# Mutating a nanobody against a RelE family toxin

The target, a type II toxin-antitoxin system RelE family toxin from Nisaea sp.: MKEVRFTEAAHKQLRSLSEASRITVKIQRYAETGEGNVVALRGSPGFRIRIGNYRAIFTETGTEILVHAVGRRRKIYD

The starting binder, a nanobody of 112 residues: EVQLVESGGGLVQAGGSLRLSCVASGIDVEDSYLAWYRQPPGNERDWVATIFADETEYADSVKGRFTVSRDNAKNTLYLQMNSLEPEDTATYYCWDGFDDIWGQGTLVTVSS

This is the structural model for those sequences.
Amino acid sequence: MKEVRFTEAAHKQLRSLSEASRITVKIQRYAETGEGNVVALRGSPGFRIRIGNYRAIFTETGTEILVHAVGRRRKIYD
Amino acid sequence: EVQLVESGGGLVQAGGSLRLSCVASGIDVEDSYLAWYRQPPGNERDWVATIFADETEYADSVKGRFTVSRDNAKNTLYLQMNSLEPEDTATYYCWDGFDDIWGQGTLVTVSS
């Protein structure tokens, strides 16, 4: 079971999002069970998890997940 | 739509400097997870540097020589490359990590 932590920048971004609680729960579920839409970043340290229209970037050790960035990126077009 | 357009590449002698630019549209660089990658001739793309908010990270091969930065007013990402070596020869790409969008690349050639 891994501890989830957020950098200051990631935490600030998370607080600005209306779905902050849902995003946090999904990352914590990944930490507990390995469940989640997660891919390794190409050639750089870390991983990206998809949570609906949101993305989080994190690094992972044997004991912790450190979230570096959280954001909603693409605008939805009709 | 998200677009990233790199520029500033060219021919430079070893020991020289270049600054690359990546102009973004459809996103705000201030709130984006952005990175530079490079692809040496005949090789895979290698990660170079990443910026998000106040945080930067660098590949070991470029630490101390390259600096990633952004100008929010111009919506532009930069890569300042100093003390260039022939091994830095590559096409350099900017990348939006949240949307997985790449620019078209700008070629840097470092001659000895």

The site spans a target helix carrying Ala9, Lys12 and Gln13, strands bearing Arg48, Arg55, Ile57 and His68 to Arg72, and loops containing Leu41 to Gly46, Arg73 and Arg74. It combines hydrophobic surface with plenty of positive charge.

Initially, the binder's Tyr33 (CDR1) and Phe98 (CDR3) rest on target Ile57 and Ala69, while Phe52 (CDR2) meets the helix. Binder Tyr37, Trp47 and Trp95 hold the target's Leu41 loop, and binder Gly97 and Asp100 engage target Arg48. Numbering is sequential along each chain, without an antibody scheme.

Every structure and binding outcome here is computed rather than measured. Each round is compared with the baseline, the best design so far, and its mutations carry forward only if they improve on it.

## Round 1: F98Y

What does adding a hydroxyl to this CDR3 ring do?

Prediction: F98Y weakens the modelled interaction. Phe98 lies against target Arg55, Ile57, Ala69, Val70 and Gly71, whereas tyrosine keeps only Ile57 and Gly71. The hydroxyl gains no hydrogen bond and may keep the ring from settling in.

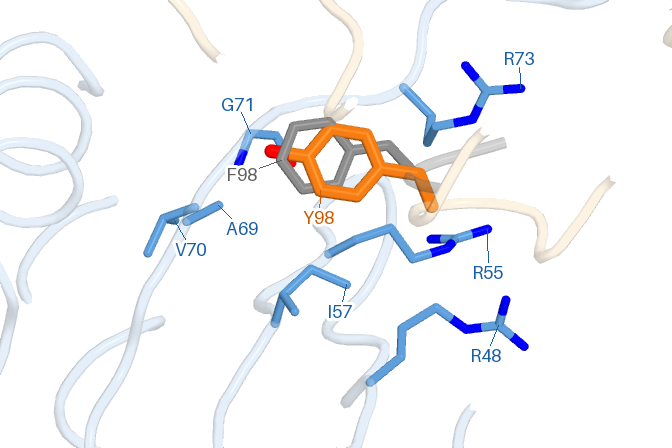
F98Y beside target Arg55, Ile57 and Ala69 to Gly71, with the old side chain gray, the new one orange and target residues blue. Dashes in these pictures mark polar contacts in a single prediction; only those that persist from model to model count as bonds in the text.

## Round 2: F98E + D99Q

What if CDR3's negative charge moves from position 99 to 98?

Prediction: With F98E + D99Q, the modelled interaction is far weaker. No reliable pose emerges. Asp99 only grazed target Arg73 and Arg74, so replacing the well-packed Phe98 with a charge is the likelier cause, though the mutations are not separated.

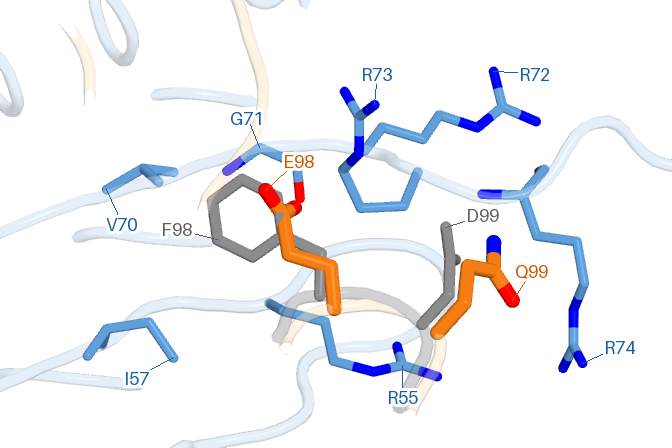
F98E + D99Q laid onto the earlier pose, near target Arg55, Ile57 and Val70 to Arg74.

## Round 3: Y33F + F52Y

Does it matter which of these rings carries the hydroxyl?

Prediction: Y33F + F52Y leaves the modelled interaction about the same. Phe33 still touches target Ile57 and Ala69. Tyr52 retains target Ala9, Gln13 and Ala69, adding His68 and a hydrogen bond to the Val70 backbone. A gain at one position could be masking a loss at the other.

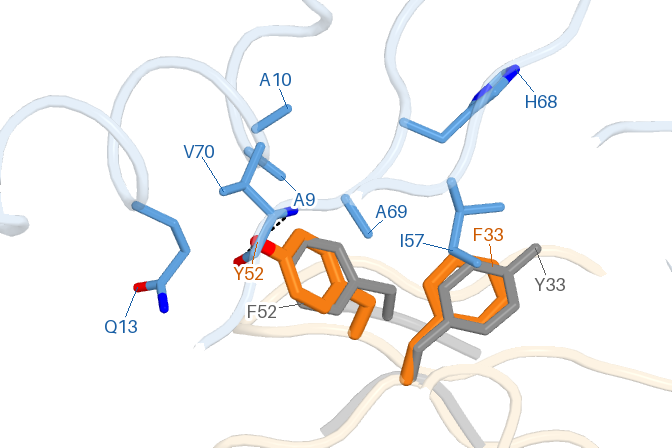
Y33F + F52Y with target Ala9, Gln13, Ile57 and His68 to Val70.

## Round 4: D31F + D100E

How does a ring in CDR1 fare alongside a longer acid in CDR3?

Prediction: The modelled interaction holds roughly steady under D31F + D100E. Asp31 had no stable contact, and phenylalanine merely brushes target Gln13. Glu100 preserves the salt bridge to target Arg48, suggesting either acid can reach. Binder Tyr37 loses its hydrogen bond to target Ser44.

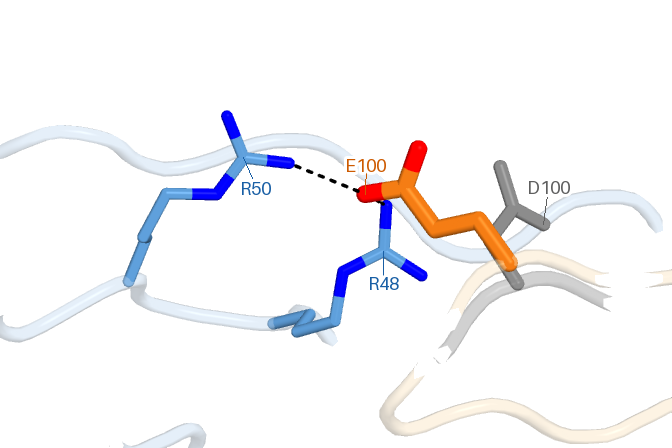
D100E near target Arg48 and Arg50.

## Round 5: Y33L + F52N

What happens when both rings give way to smaller side chains?

Prediction: Y33L + F52N gives a weaker modelled interaction. Leu33 keeps target Ile57 and Ala69, while Asn52 trades packing for hydrogen bonds to target Gln13 and the His68 backbone. Binder Asp54 gains a salt bridge to target Lys12, but binder Gly97 loses its backbone bond to target Arg48. The new polar contacts apparently fall short of compensating.

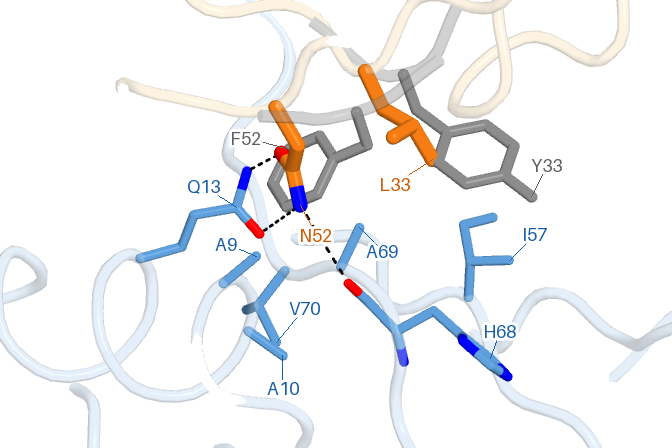
Y33L + F52N with target Ala9, Gln13, Ile57, His68 and Ala69.

## Round 6: Y33L

What does leucine at 33 do by itself?

Prediction: Y33L alone makes the modelled interaction much weaker. Tyrosine sat on target Ile57 and Ala69, but the leucine variant has no dependable pose. The broad ring probably helps seat the binder, and Asn52 may have cushioned its loss in round 5.

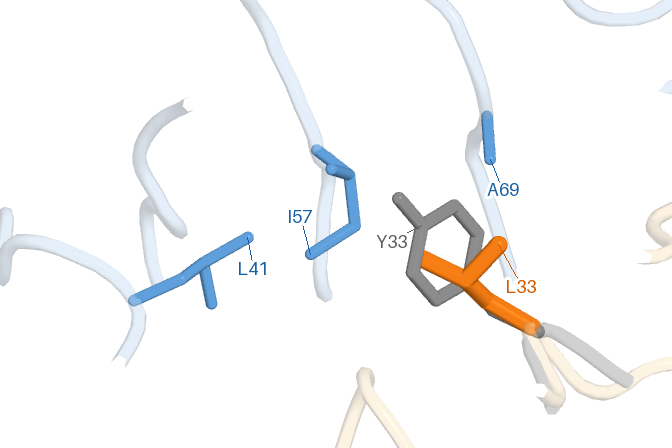
Y33L near target Leu41, Ile57 and Ala69.

## Round 7: I27Q

What comes of a polar side chain at this CDR1 position?

Prediction: I27Q makes little difference to the modelled interaction. Isoleucine had no lasting contact, while glutamine lies against target Arg73 and hydrogen-bonds to it. Binder Tyr33 also reaches target His68, and binder Asp54 pairs with target Lys12. The contacts do not explain why these additions bring no gain.

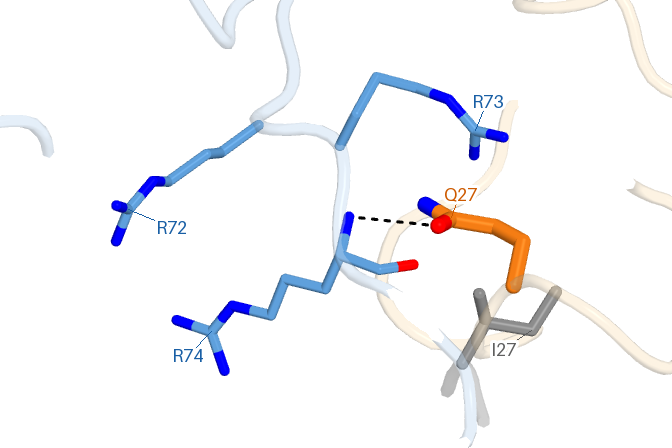
I27Q beside target Arg72, Arg73 and Arg74.

## Round 8: F52Y + A53E

How does CDR2 respond to an extra hydroxyl and an acid?

Prediction: F52Y + A53E weakens the modelled interaction. The pose is too uncertain to read contacts from. Ala53 had only skimmed target Ala9. Since Tyr52 was tolerated alongside Phe33, suspicion falls on the larger, charged glutamate, though it is not tested alone.

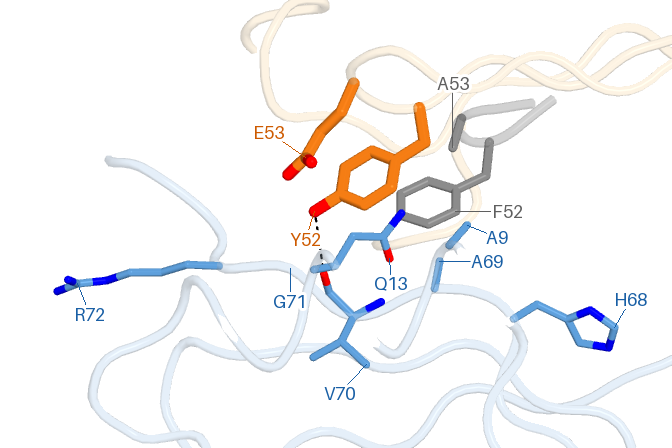
F52Y + A53E near target Ala9, Gln13 and His68 to Arg72.

## Round 9: F98P

What does proline do in place of the CDR3 ring?

Prediction: The modelled interaction weakens sharply with F98P. No trustworthy pose remains. Proline is probably too short to cover the target surface from Arg55 and Ile57 across to Gly71, and it may also distort the loop.

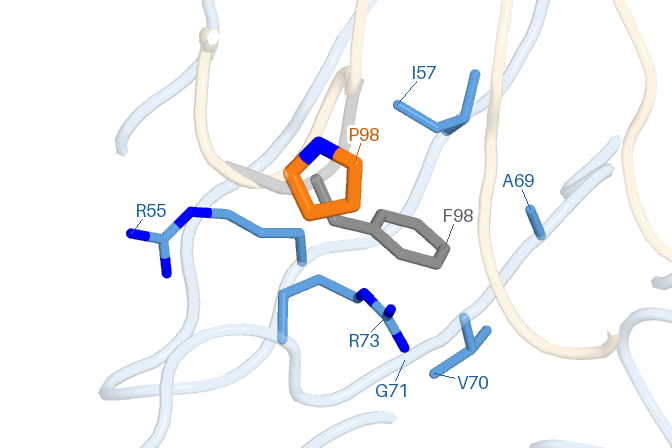
F98P laid onto the earlier pose, with target Arg55, Ile57 and Ala69 to Gly71.

## Round 10: F52S + F98L

What if serine and leucine replace these phenylalanines?

Prediction: F52S + F98L strengthens the modelled interaction and becomes the baseline. The binder shifts, and Ser52 has no steady contact. Leu98 keeps target Arg55, Ile57 and Ala69, exchanging Val70 and Gly71 for Ala56. Binder Asp31 gains a backbone hydrogen bond to target Gln13, and binder Tyr33 reaches target His68. Less bulk may allow a better fit, but neither mutation can claim the credit alone.

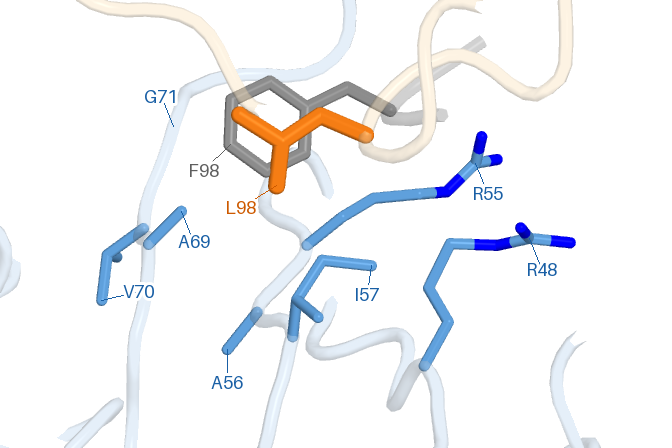
F98L against target Arg55 to Ile57 and Ala69 to Gly71.

## Round 11: G97V + L98F

How does phenylalanine fare back at 98, now beside valine?

Prediction: G97V + L98F yields a weaker modelled interaction. Val97 keeps the backbone bond to target Arg48, and Phe98 recovers its original contacts. However, binder Asp31 loses target Gln13, Tyr33 loses target His68, and Asp100 stops packing against target Arg48. The added bulk seems to undo part of the new fit.

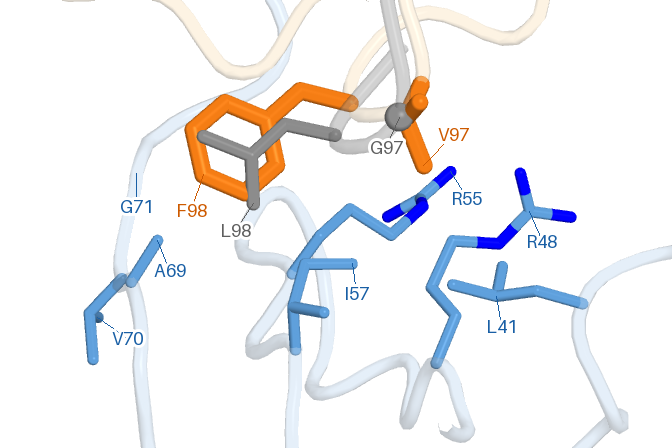
G97V + L98F with target Leu41, Arg48, Arg55, Ile57 and Ala69.

## Round 12: D54Y

What follows from swapping a CDR2 acid for a ring?

Prediction: The modelled interaction gets weaker with D54Y. Asp54 sits near the like charge of target Glu8, but hydrogen-bonds to target Thr7 and the Ala9 backbone. Tyrosine only grazes Glu8 and Ala9, although binder Ala53 now packs against Ala9. The lost bonds probably outweigh any relief from repulsion.

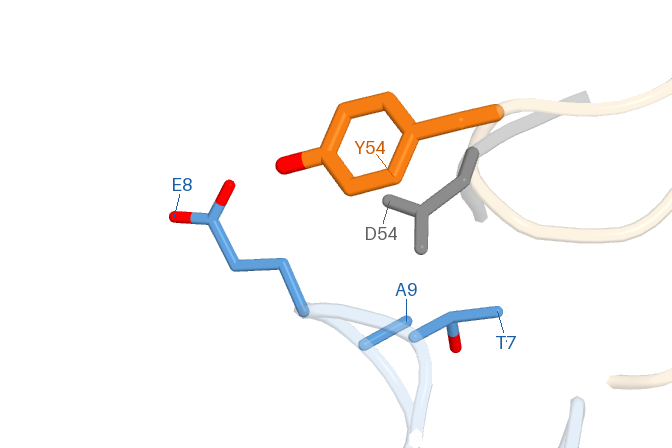
D54Y beside target Thr7, Glu8 and Ala9.

## Round 13: D31T

What does removing the charge at 31 do?

Prediction: D31T leaves the modelled interaction essentially unchanged. The hydrogen bond to target Gln13 comes from the binder's backbone, so threonine supplies it just as aspartate does.

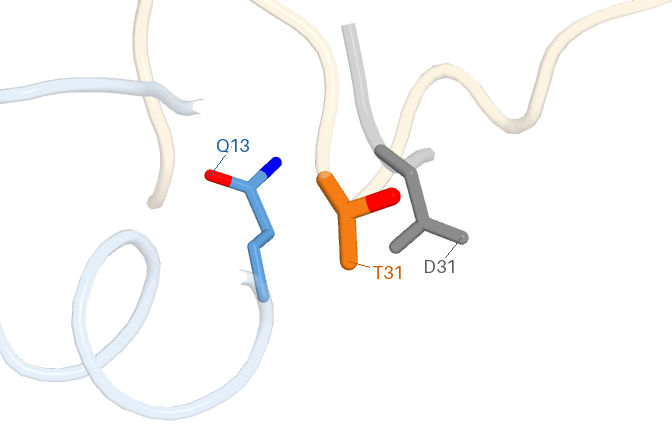
D31T next to target Gln13.

## Round 14: D54M + L98H

What if position 54 turns hydrophobic and 98 turns polar?

Prediction: D54M + L98H greatly weakens the modelled interaction. Met54 touches target Thr7 without aspartate's hydrogen bonds. His98 leaves target Ala56, Ile57 and Ala69, reaching Arg74 and bonding to the Gly71 and Arg72 backbone. Binder Ser52 and Glu55 gain target His68, but binder Asp100 loses its salt bridge to target Arg48. Either mutation could be costly, as each gives up established contacts.

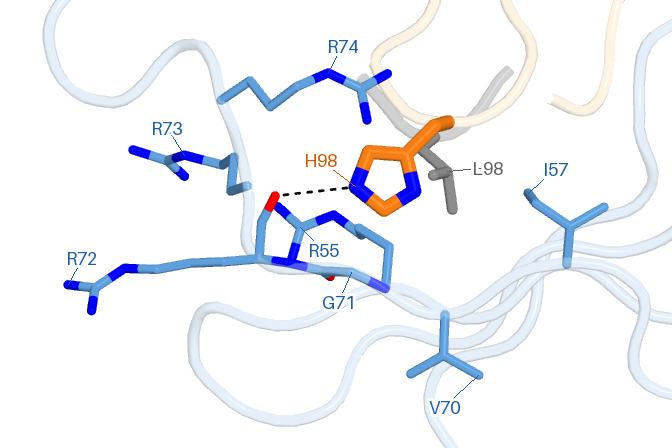
L98H with target Arg55, Ile57 and Val70 to Arg74.

## Round 15: Y33F

What happens when Tyr33 loses only its hydroxyl?

Prediction: Y33F produces a weaker modelled interaction. Phenylalanine keeps target Ile57, His68 and Ala69 and even adds Leu41, so the contacts do not explain the decline. In round 3, Tyr52 or the earlier pose may have hidden this cost.

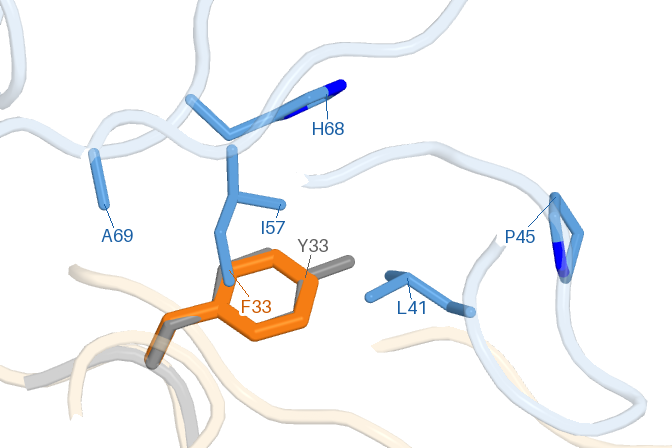
Y33F among target Leu41, Ile57, His68 and Ala69.

## Round 16: G97P

How does CDR3 take proline in place of glycine?

Prediction: G97P makes the modelled interaction stronger and joins the baseline. Proline keeps the backbone bond to target Arg48 and adds packing against target Leu41 and Ile57. Binder Asp31 gains a salt bridge to target Lys12, and binder Tyr37 bonds to the Leu41 backbone. Some packing is lost, between binder Tyr33 and target Ala69 and between binder Asp100 and target Arg48. Proline plausibly fills a gap and stiffens the loop, whereas Val97, tested beside Phe98, added no packing.

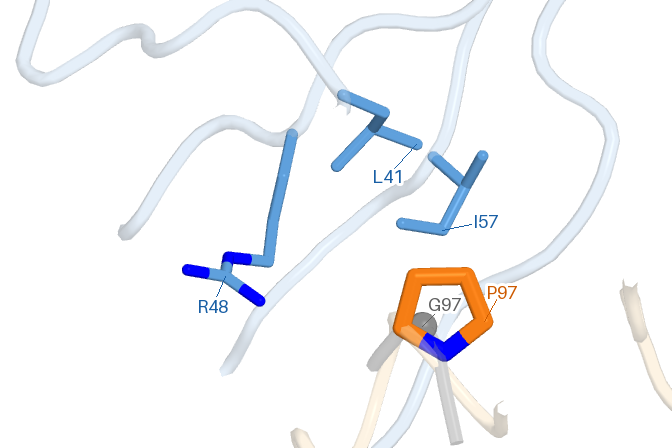
G97P with target Leu41, Arg48 and Ile57.

## Round 17: D99Q + I101V

What results from neutralizing position 99 and trimming 101?

Prediction: With D99Q + I101V the modelled interaction gets stronger, and both enter the baseline. Gln99 replaces aspartate's salt bridge to target Arg74 with hydrogen bonds to the Arg72 and Arg74 backbone, still packing against Arg74. Binder Val2 loses that arginine. Neither residue at 101 makes steady contact, so glutamine is the likelier contributor, although it is not isolated.

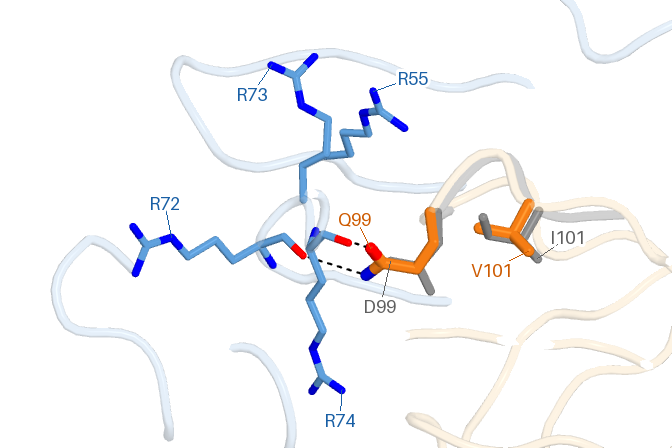
D99Q + I101V near target Arg55 and Arg72 to Arg74.

## Round 18: I27W + Y33L

What if CDR1 gains a ring at 27 and loses one at 33?

Prediction: I27W + Y33L leaves the modelled interaction far weaker. Trp27 leans on target Arg74, which isoleucine hardly reached, and Leu33 retains target Ile57 and His68. Binder Asp54 bonds to target Thr7, and binder Asp100 regains packing on target Arg48. These contacts do not explain the drop, but every Leu33 variant has fallen behind.

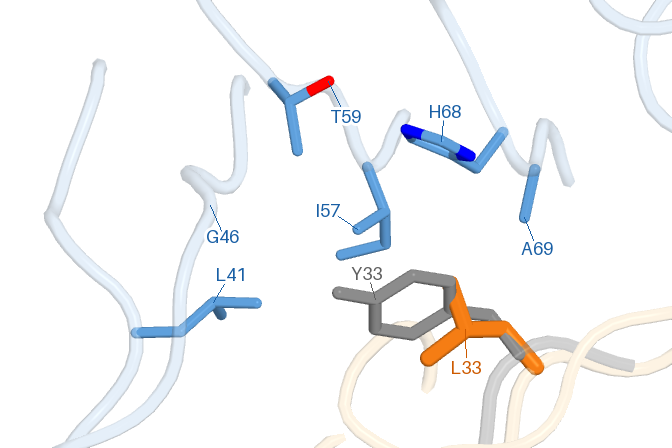
Y33L near target Leu41, Ile57, His68 and Ala69.

## What this target wants

The best design comes from round 17 and carries F52S + G97P + F98L + D99Q + I101V. Its interface is confidently modelled, and its predicted interaction is far stronger than the starting design's.

Its sequence: EVQLVESGGGLVQAGGSLRLSCVASGIDVEDSYLAWYRQPPGNERDWVATISADETEYADSVKGRFTVSRDNAKNTLYLQMNSLEPEDTATYYCWDPLQDVWGQGTLVTVSS

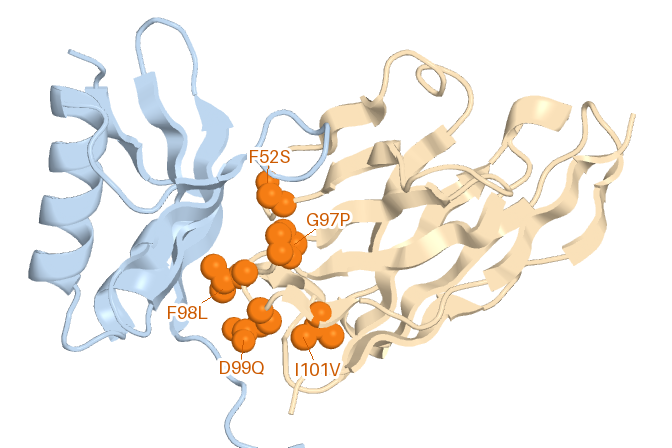
The final complex, with the target pale blue, the binder pale orange and side chains that differ from the start as orange spheres.

The predictions favor a compact hydrophobic CDR3, with Pro97 on target Leu41 and Ile57 and Leu98 across target Arg55 to Ile57 and Ala69 to Gly71. Beside them, they favor a neutral Gln99 bonding to the backbone of target Arg72 and Arg74. Leu98 and Gln99 each arrived with a partner mutation, so their individual worth remains inferred.

They also favor keeping binder Tyr33 over target Ile57 and His68, a small Ser52 in combination with Leu98, and Asp54 by the target helix. Binder Tyr37, Trp47 and Trp95, never varied, hold the target's Leu41 loop throughout the confident parent-to-final comparison, and Asp31 meets target Lys12 and Gln13.

The choices they disfavor are leucine or phenylalanine at 33, tyrosine at 54, and proline or polar side chains at 98. Although this site is rich in arginine, the predictions favor close fit and backbone hydrogen bonds over simply adding negative charge.